# Reshaping a nanobody against CheW

A proline, the last of three in a short stretch of loop, marked one edge of our site on CheW, a bacterial chemotaxis protein. Beside that loop lay strands bearing nonpolar side chains. Every structure here was computed rather than measured, and every verdict on binding came from a prediction about the interface.

The target: MGMKDIIMFEIDEERYGFPIDFVREVVEVPKIMPVPETPDFLLGIINLRGEILAVIDTKMRLGLSKTQVDDMSKLIIVESDEHKAGFLVRKLPSVIHIDEEKIVDENFSLSPKVDAKYIAGVVEEEFLVILRPEKLLSVNVD

The starting nanobody: EVQLVESGGGVVQPGGSLRLSCVASRIDLGQSVVAWYRQTPGNQRDWLATIIPDWLTVYADSVKGRFTVSRDNAKNTVYLQMNSLRPEDTALYYCRDLINDYWGQGTLVTVSS

Predicted starting complex, target first:
Amino acid sequence: MGMKDIIMFEIDEERYGFPIDFVREVVEVPKIMPVPETPDFLLGIINLRGEILAVIDTKMRLGLSKTQVDDMSKLIIVESDEHKAGFLVRKLPSVIHIDEEKIVDENFSLSPKVDAKYIAGVVEEEFLVILRPEKLLSVNVD
Amino acid sequence: EVQLVESGGGVVQPGGSLRLSCVASRIDLGQSVVAWYRQTPGNQRDWLATIIPDWLTVYADSVKGRFTVSRDNAKNTVYLQMNSLRPEDTALYYCRDLINDYWGQGTLVTVSS
């Protein structure tokens, strides 16, 4: 059985998701301390139970417009290899279960607004874009 | 009392390399955001790079590709590896703890023939 669990969230009424293997937890957004001299998509840092983590504006990281942080905002804590950060999303994300055979990783007819380098695959009947968290976490790769 | 101490500066020929160290006392740099700056006489301090734990290192365009920041948490030290040095890199180099807003005293780098 080839099922893949995806944590799903919405940006501008479009569905995006991270493979759950990269997700450590979803938390309420703590107070964010701004950090000067950083990319625009870095909202700042937080202290999560003694751990300093970067907070990424998910929408901006994907090349879209800036997100406003509000009471509905949540952080998805994502970890891949040597990198760990919080991805800001609006509204509590949900877990969905996808048949791996339905995931298309090239030549997909759905035309995502997001750069293909960030896309792991698309599930066209769900209108879901599966993202590559390792690419989103990798800021210093040229 | 919190102290940041830079070291590793010196005289080097153009094209050469140096590695600067920023060692902290009484704060844990592995739980902080550290930045490197440099200053020439009569000018403001120029930002060079920032390192955030477990994720991000960002560089100014003037040093991208030549300078690298790294960290050794066991030694409570942040490094600035400077390669392909040019005469215009001559400056006093500072590390700064951006969380607690502390500066080191600086270490001098001179790049000359």

Numbering ran sequentially along each chain, without an antibody scheme, and both chains had an I52. Each round placed substitutions in the best design so far, and only improvements were carried forward.

## Round 1: G30→S/V58→F/L98→D

It seemed that G30→S/V58→F/L98→D favored predicted binding, and all three were kept. In CDR2, valine 58 had packed against target P39; phenylalanine also reached T38, L42 and V139, a nonpolar patch suited to a ring. CDR1 position 30 made no lasting contact, and CDR3 position 98 only grazed the target, before and after. Binder I52 gained target V35, and binder W55 a backbone hydrogen bond to N140. No single substitution could claim the credit.

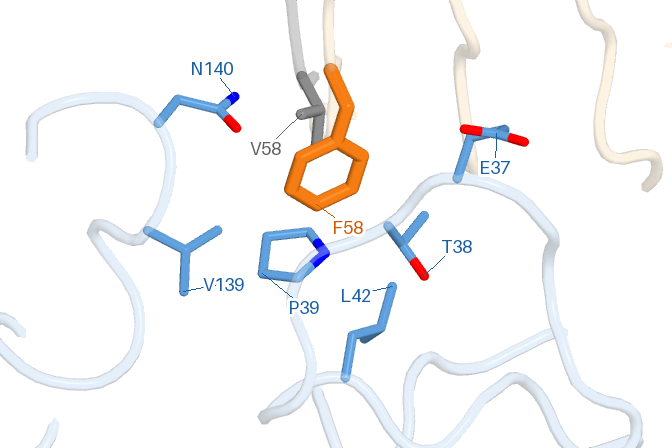
Binder V58→F is shown near target T38, P39, L42 and V139, with the old side chain gray, the new one orange and target residues blue. Throughout, dashed lines are the polar contacts of just the one model drawn; the text counts only contacts that most of the models share.

## Round 2: F58→Q/D98→K/I99→L

With F58→Q/D98→K/I99→L in place, the binder was predicted to bind far worse. Glutamine lost target L42 and V139, and leucine in CDR3 lost target I52. Lysine gained a salt bridge to target E37 and a hydrogen bond to the P36 backbone, but W55 lost its bond to N140. The new polar contacts apparently could not make up for the losses.

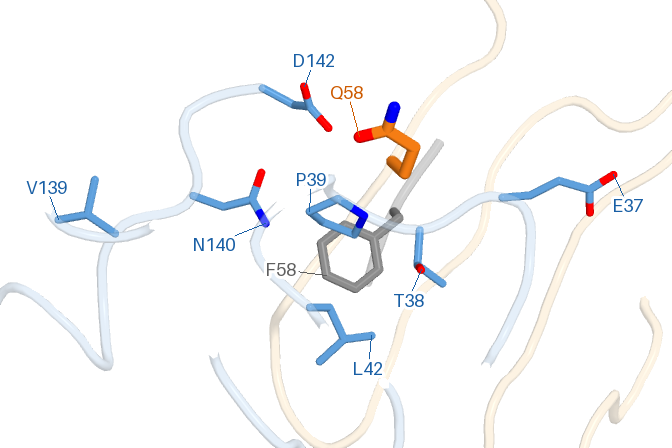
Binder F58→Q appears with target T38, P39, L42 and V139.

## Round 3: T50→G/T57→M

The prediction for T50→G/T57→M, both in CDR2, was reduced affinity. Threonine 50 had brushed target V35 and P36, whereas glycine made no lasting contact. Methionine 57 only grazed target N140, losing the backbone hydrogen bond threonine had made. Either that loss or glycine's extra flexibility could have been responsible.

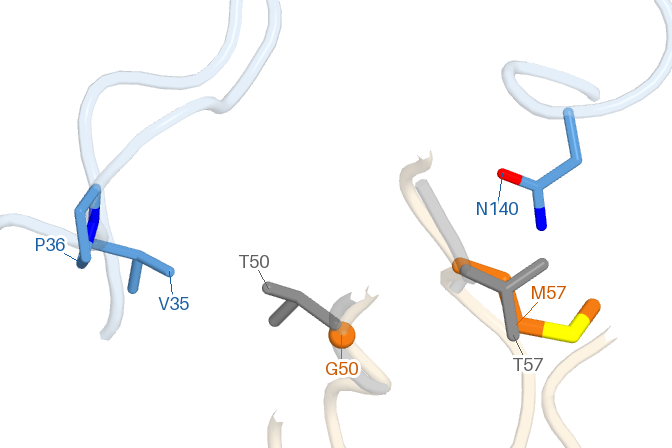
Binder T50→G/T57→M is drawn beside target V35, P36 and N140.

## Round 4: P53→T/F58→V

P53→T/F58→V appeared inconsequential for predicted binding, and we left both behind. Threonine in CDR2 only skimmed target I52, where proline had packed. Valine held target T38 and P39 but gave up L42 and V139. So either the ring was dispensable, or threonine somehow compensated.

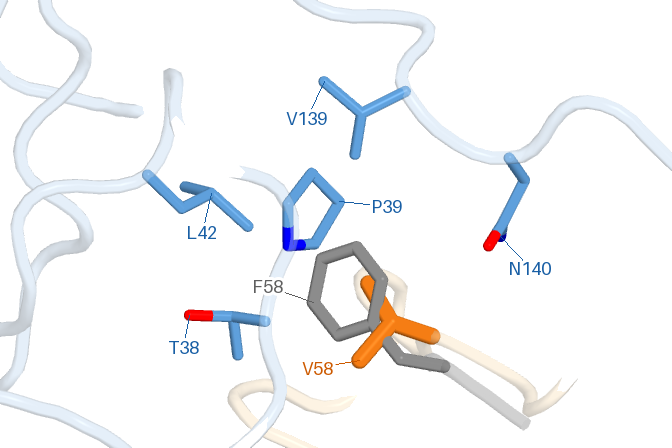
Binder F58→V is shown with target T38, P39, L42 and V139.

## Round 5: W55→N/T57→Q/I99→V

Carrying W55→N/T57→Q/I99→V, the binder was expected to bind far worse, and it had no reliable docked position. Tryptophan in CDR2 had lain against target H83 and L137, both 55 and 57 had made backbone hydrogen bonds to N140, and isoleucine 99 had covered target M33, I45 and I52. Shrinking two nonpolar side chains plausibly removed too much packing.

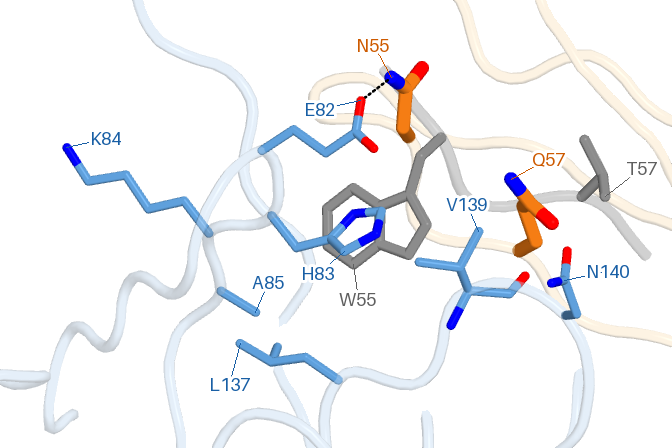
Binder W55→N/T57→Q appears near target H83, L137 and N140.

## Round 6: R96→D

R96→D came out as affinity-reducing in the prediction. Neither side chain at this CDR3 position held a lasting contact with CheW, so the contacts did not explain the result. Reversing the charge may have disturbed the binder's own loop.

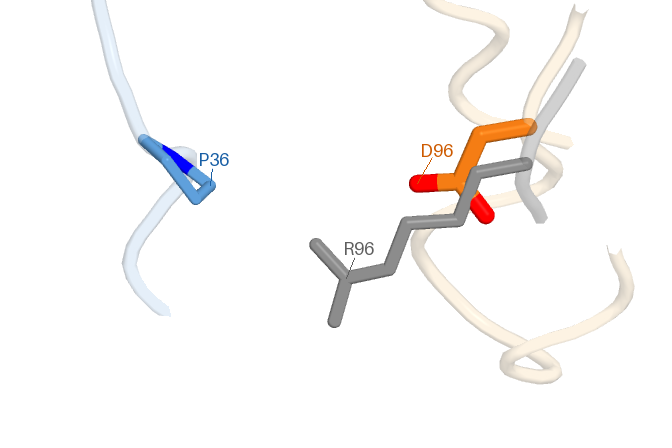
Binder R96→D is drawn with target P36.

## Round 7: V33→A

It seemed that V33→A helped predicted binding, and it joined the best design so far. This CDR1 position traded target I45 for V35. Binder Q31 gained target I52 and binder D98 settled against P36, although binder I99 lost target I52. Perhaps the smaller side chain let the surrounding loops sit more comfortably.

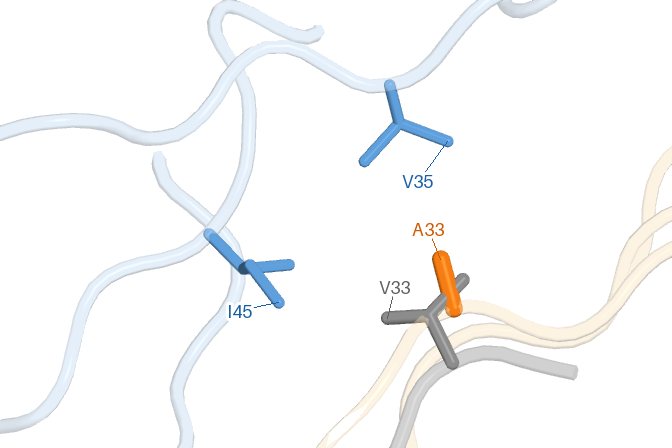
Binder V33→A is shown beside target V35 and I45.

## Round 8: I52→Y/F58→K

With I52→Y/F58→K, modelled binding was far worse, and the binder could not be placed with confidence. Its CDR2 isoleucine had fitted against target V35 and I45, and its phenylalanine against T38, P39, L42 and V139. Tyrosine brought bulk and lysine brought charge to largely nonpolar surfaces, and either might have done the damage.

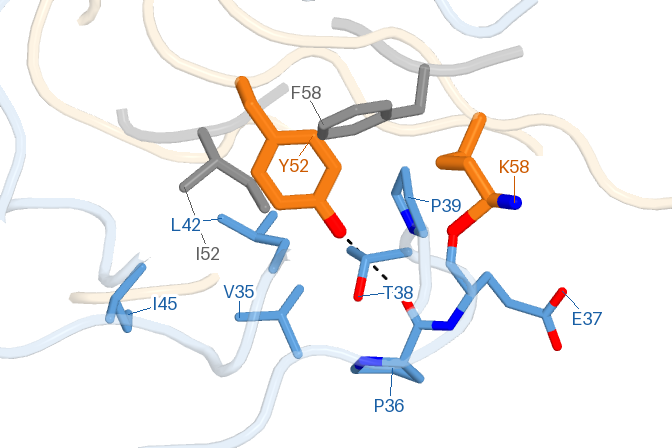
Binder I52→Y/F58→K appears with target V35, P39, L42 and I45.

## Round 9: F58→K

The verdict on F58→K alone was a large drop in predicted affinity, again without a trustworthy pose. Lysine was therefore sufficient to upset the modelled interface. The patch around target P39, L42 and V139 had accepted valine and phenylalanine, so it probably resisted having a charge buried against it.

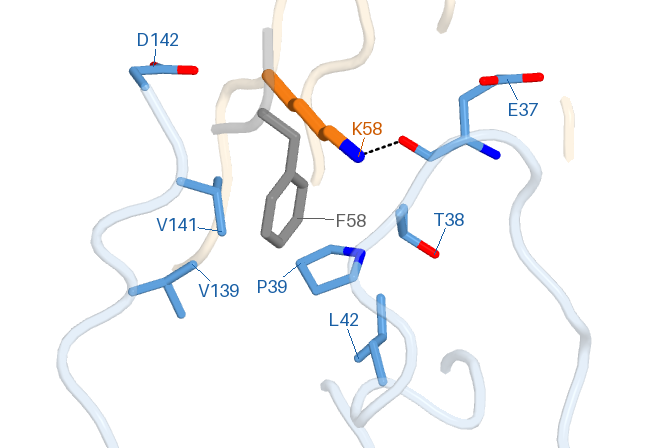
Binder F58→K is drawn near target T38, P39, L42 and V139.

## Round 10: A33→T

A33→T looked strongly unfavorable to predicted binding. Both side chains packed against target V35, so the contacts alone did not explain the drop. Threonine restored roughly the bulk of the original valine while adding a hydroxyl, which may have been costly in a tight, nonpolar spot.

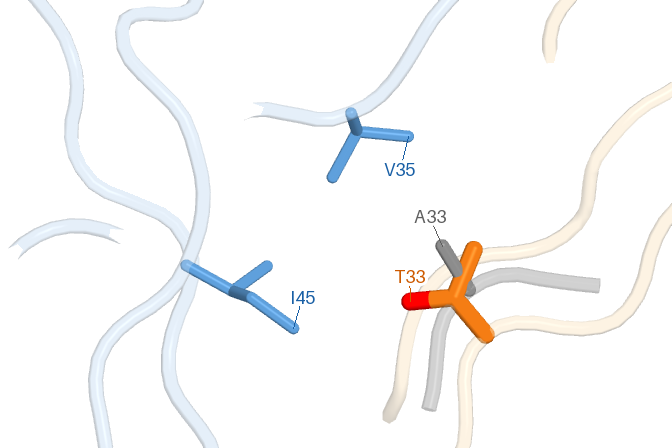
Binder A33→T is shown with target V35 and I45.

## Round 11: Q31→L/D98→L

With Q31→L/D98→L in place, the binder was predicted to bind less well. In CDR1, leucine 31 rested on target I52, as glutamine had. Leucine 98 kept target P36 and added V35. More nonpolar contact had not brought an improvement, and the contacts did not reveal why.

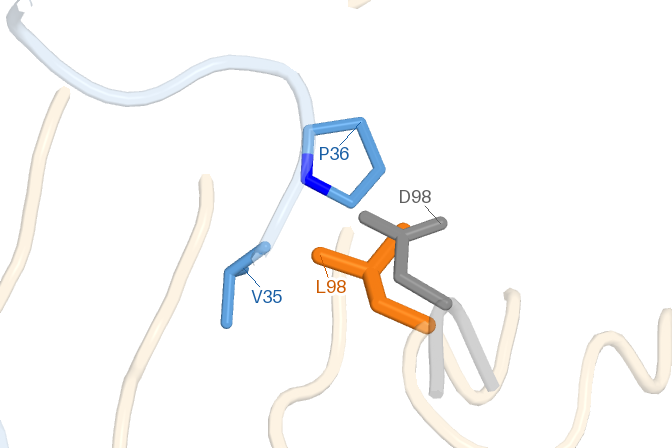
Binder D98→L appears beside target V35 and P36.

## Round 12: D98→S

D98→S read as neutral for predicted affinity, so aspartate stayed. Serine lay against target P36 just as aspartate had. The negative charge thus seemed unnecessary, and another small polar side chain could do the same job.

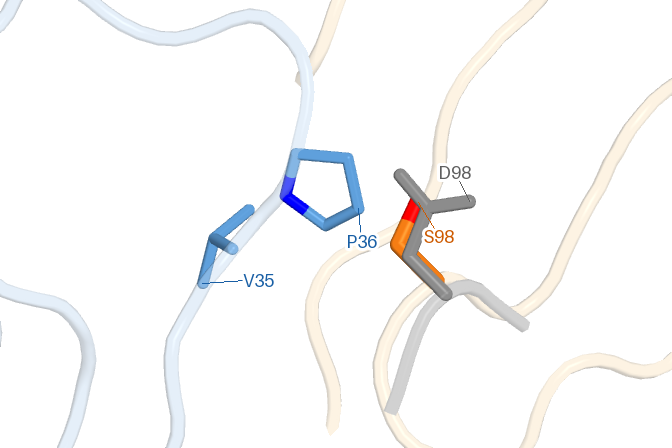
Binder D98→S is drawn with target V35 and P36.

## Round 13: L56→F

It appeared that L56→F made little difference to predicted binding, and leucine was retained. In CDR2, leucine had packed against target V139, while phenylalanine also reached A54 and A85. There was evidently room for a ring, but filling it earned no clear reward.

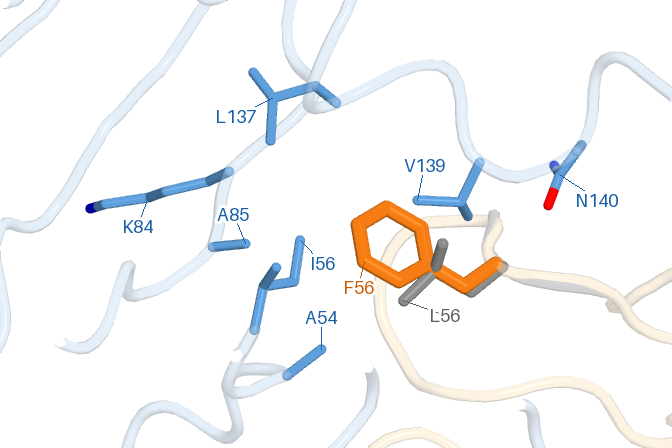
Binder L56→F is shown near target A54, A85 and V139.

## Round 14: A33→M/P53→M/W55→I

Given A33→M/P53→M/W55→I, the binder was expected to bind far worse, and no dependable pose emerged. Alanine had sat on target V35, proline on target I52, and tryptophan on H83 and L137. All the replacements were nonpolar, so shape was the likelier problem, whether crowding at 33 or 53 or the missing ring at 55.

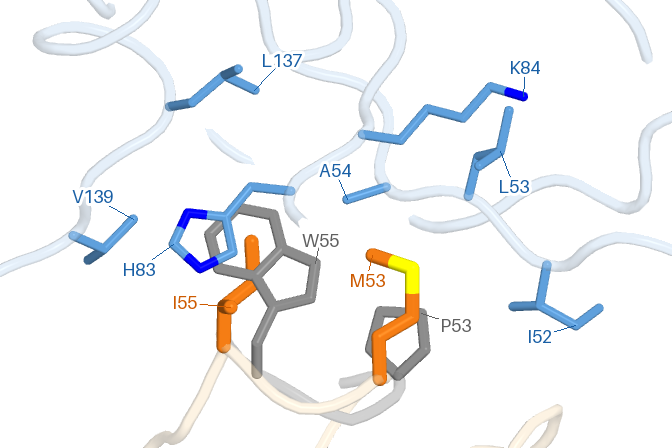
Binder P53→M/W55→I appears with target I52, H83 and L137.

## Round 15: I52→W/D98→Y

The forecast for I52→W/D98→Y was sharply reduced affinity, with the binder's placement uncertain. Its isoleucine had nestled against target V35 and I45, and its aspartate against P36. Two large rings may have overfilled the space along that loop, though neither was tested alone.

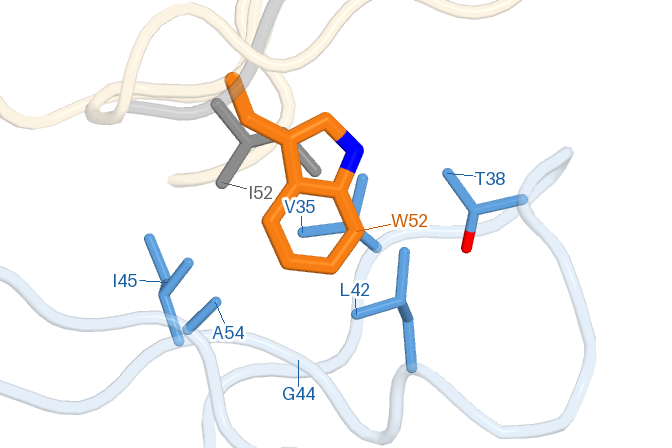
Binder I52→W is drawn beside target V35, L42 and I45.

## Round 16: Q31→L/P53→T

Q31→L/P53→T seemed favorable to predicted binding, and both were carried forward. Leucine replaced glutamine against target I52, a sensible nonpolar match, while threonine only brushed the same residue, where proline had packed. Each substitution had appeared earlier with a different partner and brought no gain, so context apparently mattered, and the credit belonged to the pair.

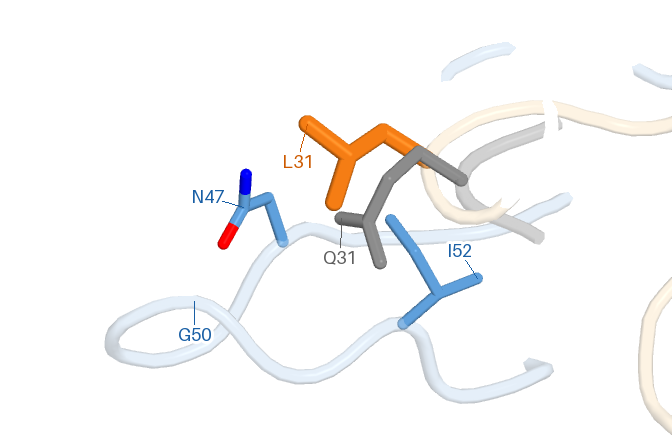
Binder Q31→L is shown with target N47, G50 and I52.

## Round 17: A33→W/W55→L/T57→H

With A33→W/W55→L/T57→H, computed binding was far worse, and the binder found no convincing position. Alanine's spot on target V35 probably had little room for tryptophan. The binder also gave up the ring at 55, by now lying against target H83 and K84, and altered both residues whose backbone hydrogen bonds engaged N140.

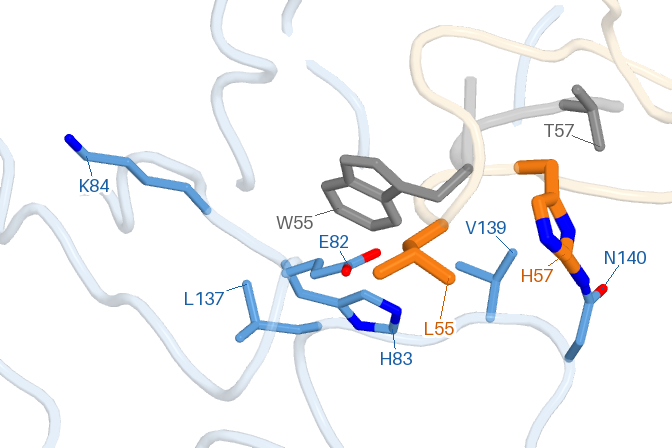
Binder W55→L/T57→H appears near target H83, K84 and N140.

## Round 18: I99→W

The call on I99→W was a large loss of predicted affinity. Tryptophan kept isoleucine's contacts with target M33 and I45 and added I46, so no lost partner at this position explained the result. The bulky ring may have forced a poorer fit against the strand.

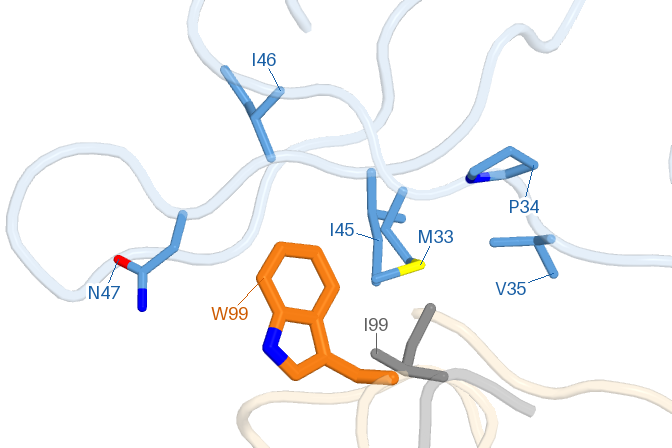
Binder I99→W is drawn with target M33, I45 and I46.

## What the predictions favored

The best design overall came from round 16 and carried G30→S/Q31→L/V33→A/P53→T/V58→F/L98→D. It was predicted to bind far better than the start, with a confidently modelled interface.

The final nanobody: EVQLVESGGGVVQPGGSLRLSCVASRIDLSLSAVAWYRQTPGNQRDWLATIITDWLTFYADSVKGRFTVSRDNAKNTVYLQMNSLRPEDTALYYCRDDINDYWGQGTLVTVSS

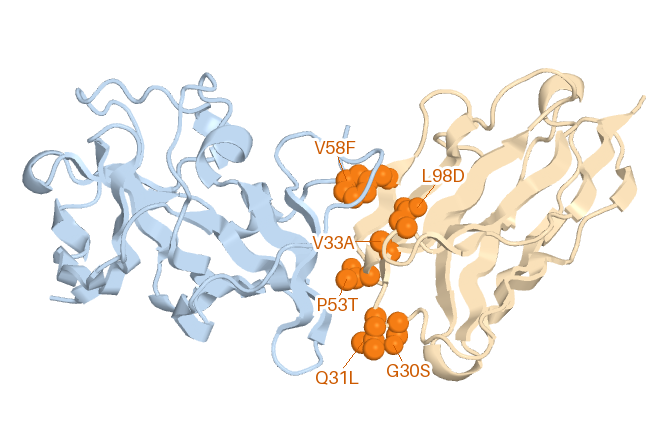
The whole final complex is shown with the target pale blue, the binder pale orange and the side chains that differ from the start as orange spheres.

The predictions favored a closely fitted, mostly nonpolar surface, centered on CDR2. Binder position 58 wanted a nonpolar side chain against target T38, P39, L42 and V139; phenylalanine covered that patch most fully, though a design with valine held its own. Position 33 did best with alanine against target V35. Binder I52 and I99 supplied branched, medium-sized side chains around target I45, and W47 in the framework rested on E37.

Binder W55 lay against target H83 and K84 and, together with T57, made backbone hydrogen bonds to N140. Every design that replaced either was predicted to bind worse, although always with other changes present. Leucine at 31, against target I52, was favored alongside threonine at 53. There was more freedom at 56, where leucine or phenylalanine served against target V139, and at 98, where aspartate or serine served against P36.

The clearest things to avoid were lysine at 58, threonine at 33, tryptophan at 99 and aspartate at 96. Large rings at binder 33 and 52 were also suspect, on the weaker evidence of combined substitutions. Extra contacts alone did not improve predicted binding: this target appeared to reward side chains of the right size and polarity for each spot.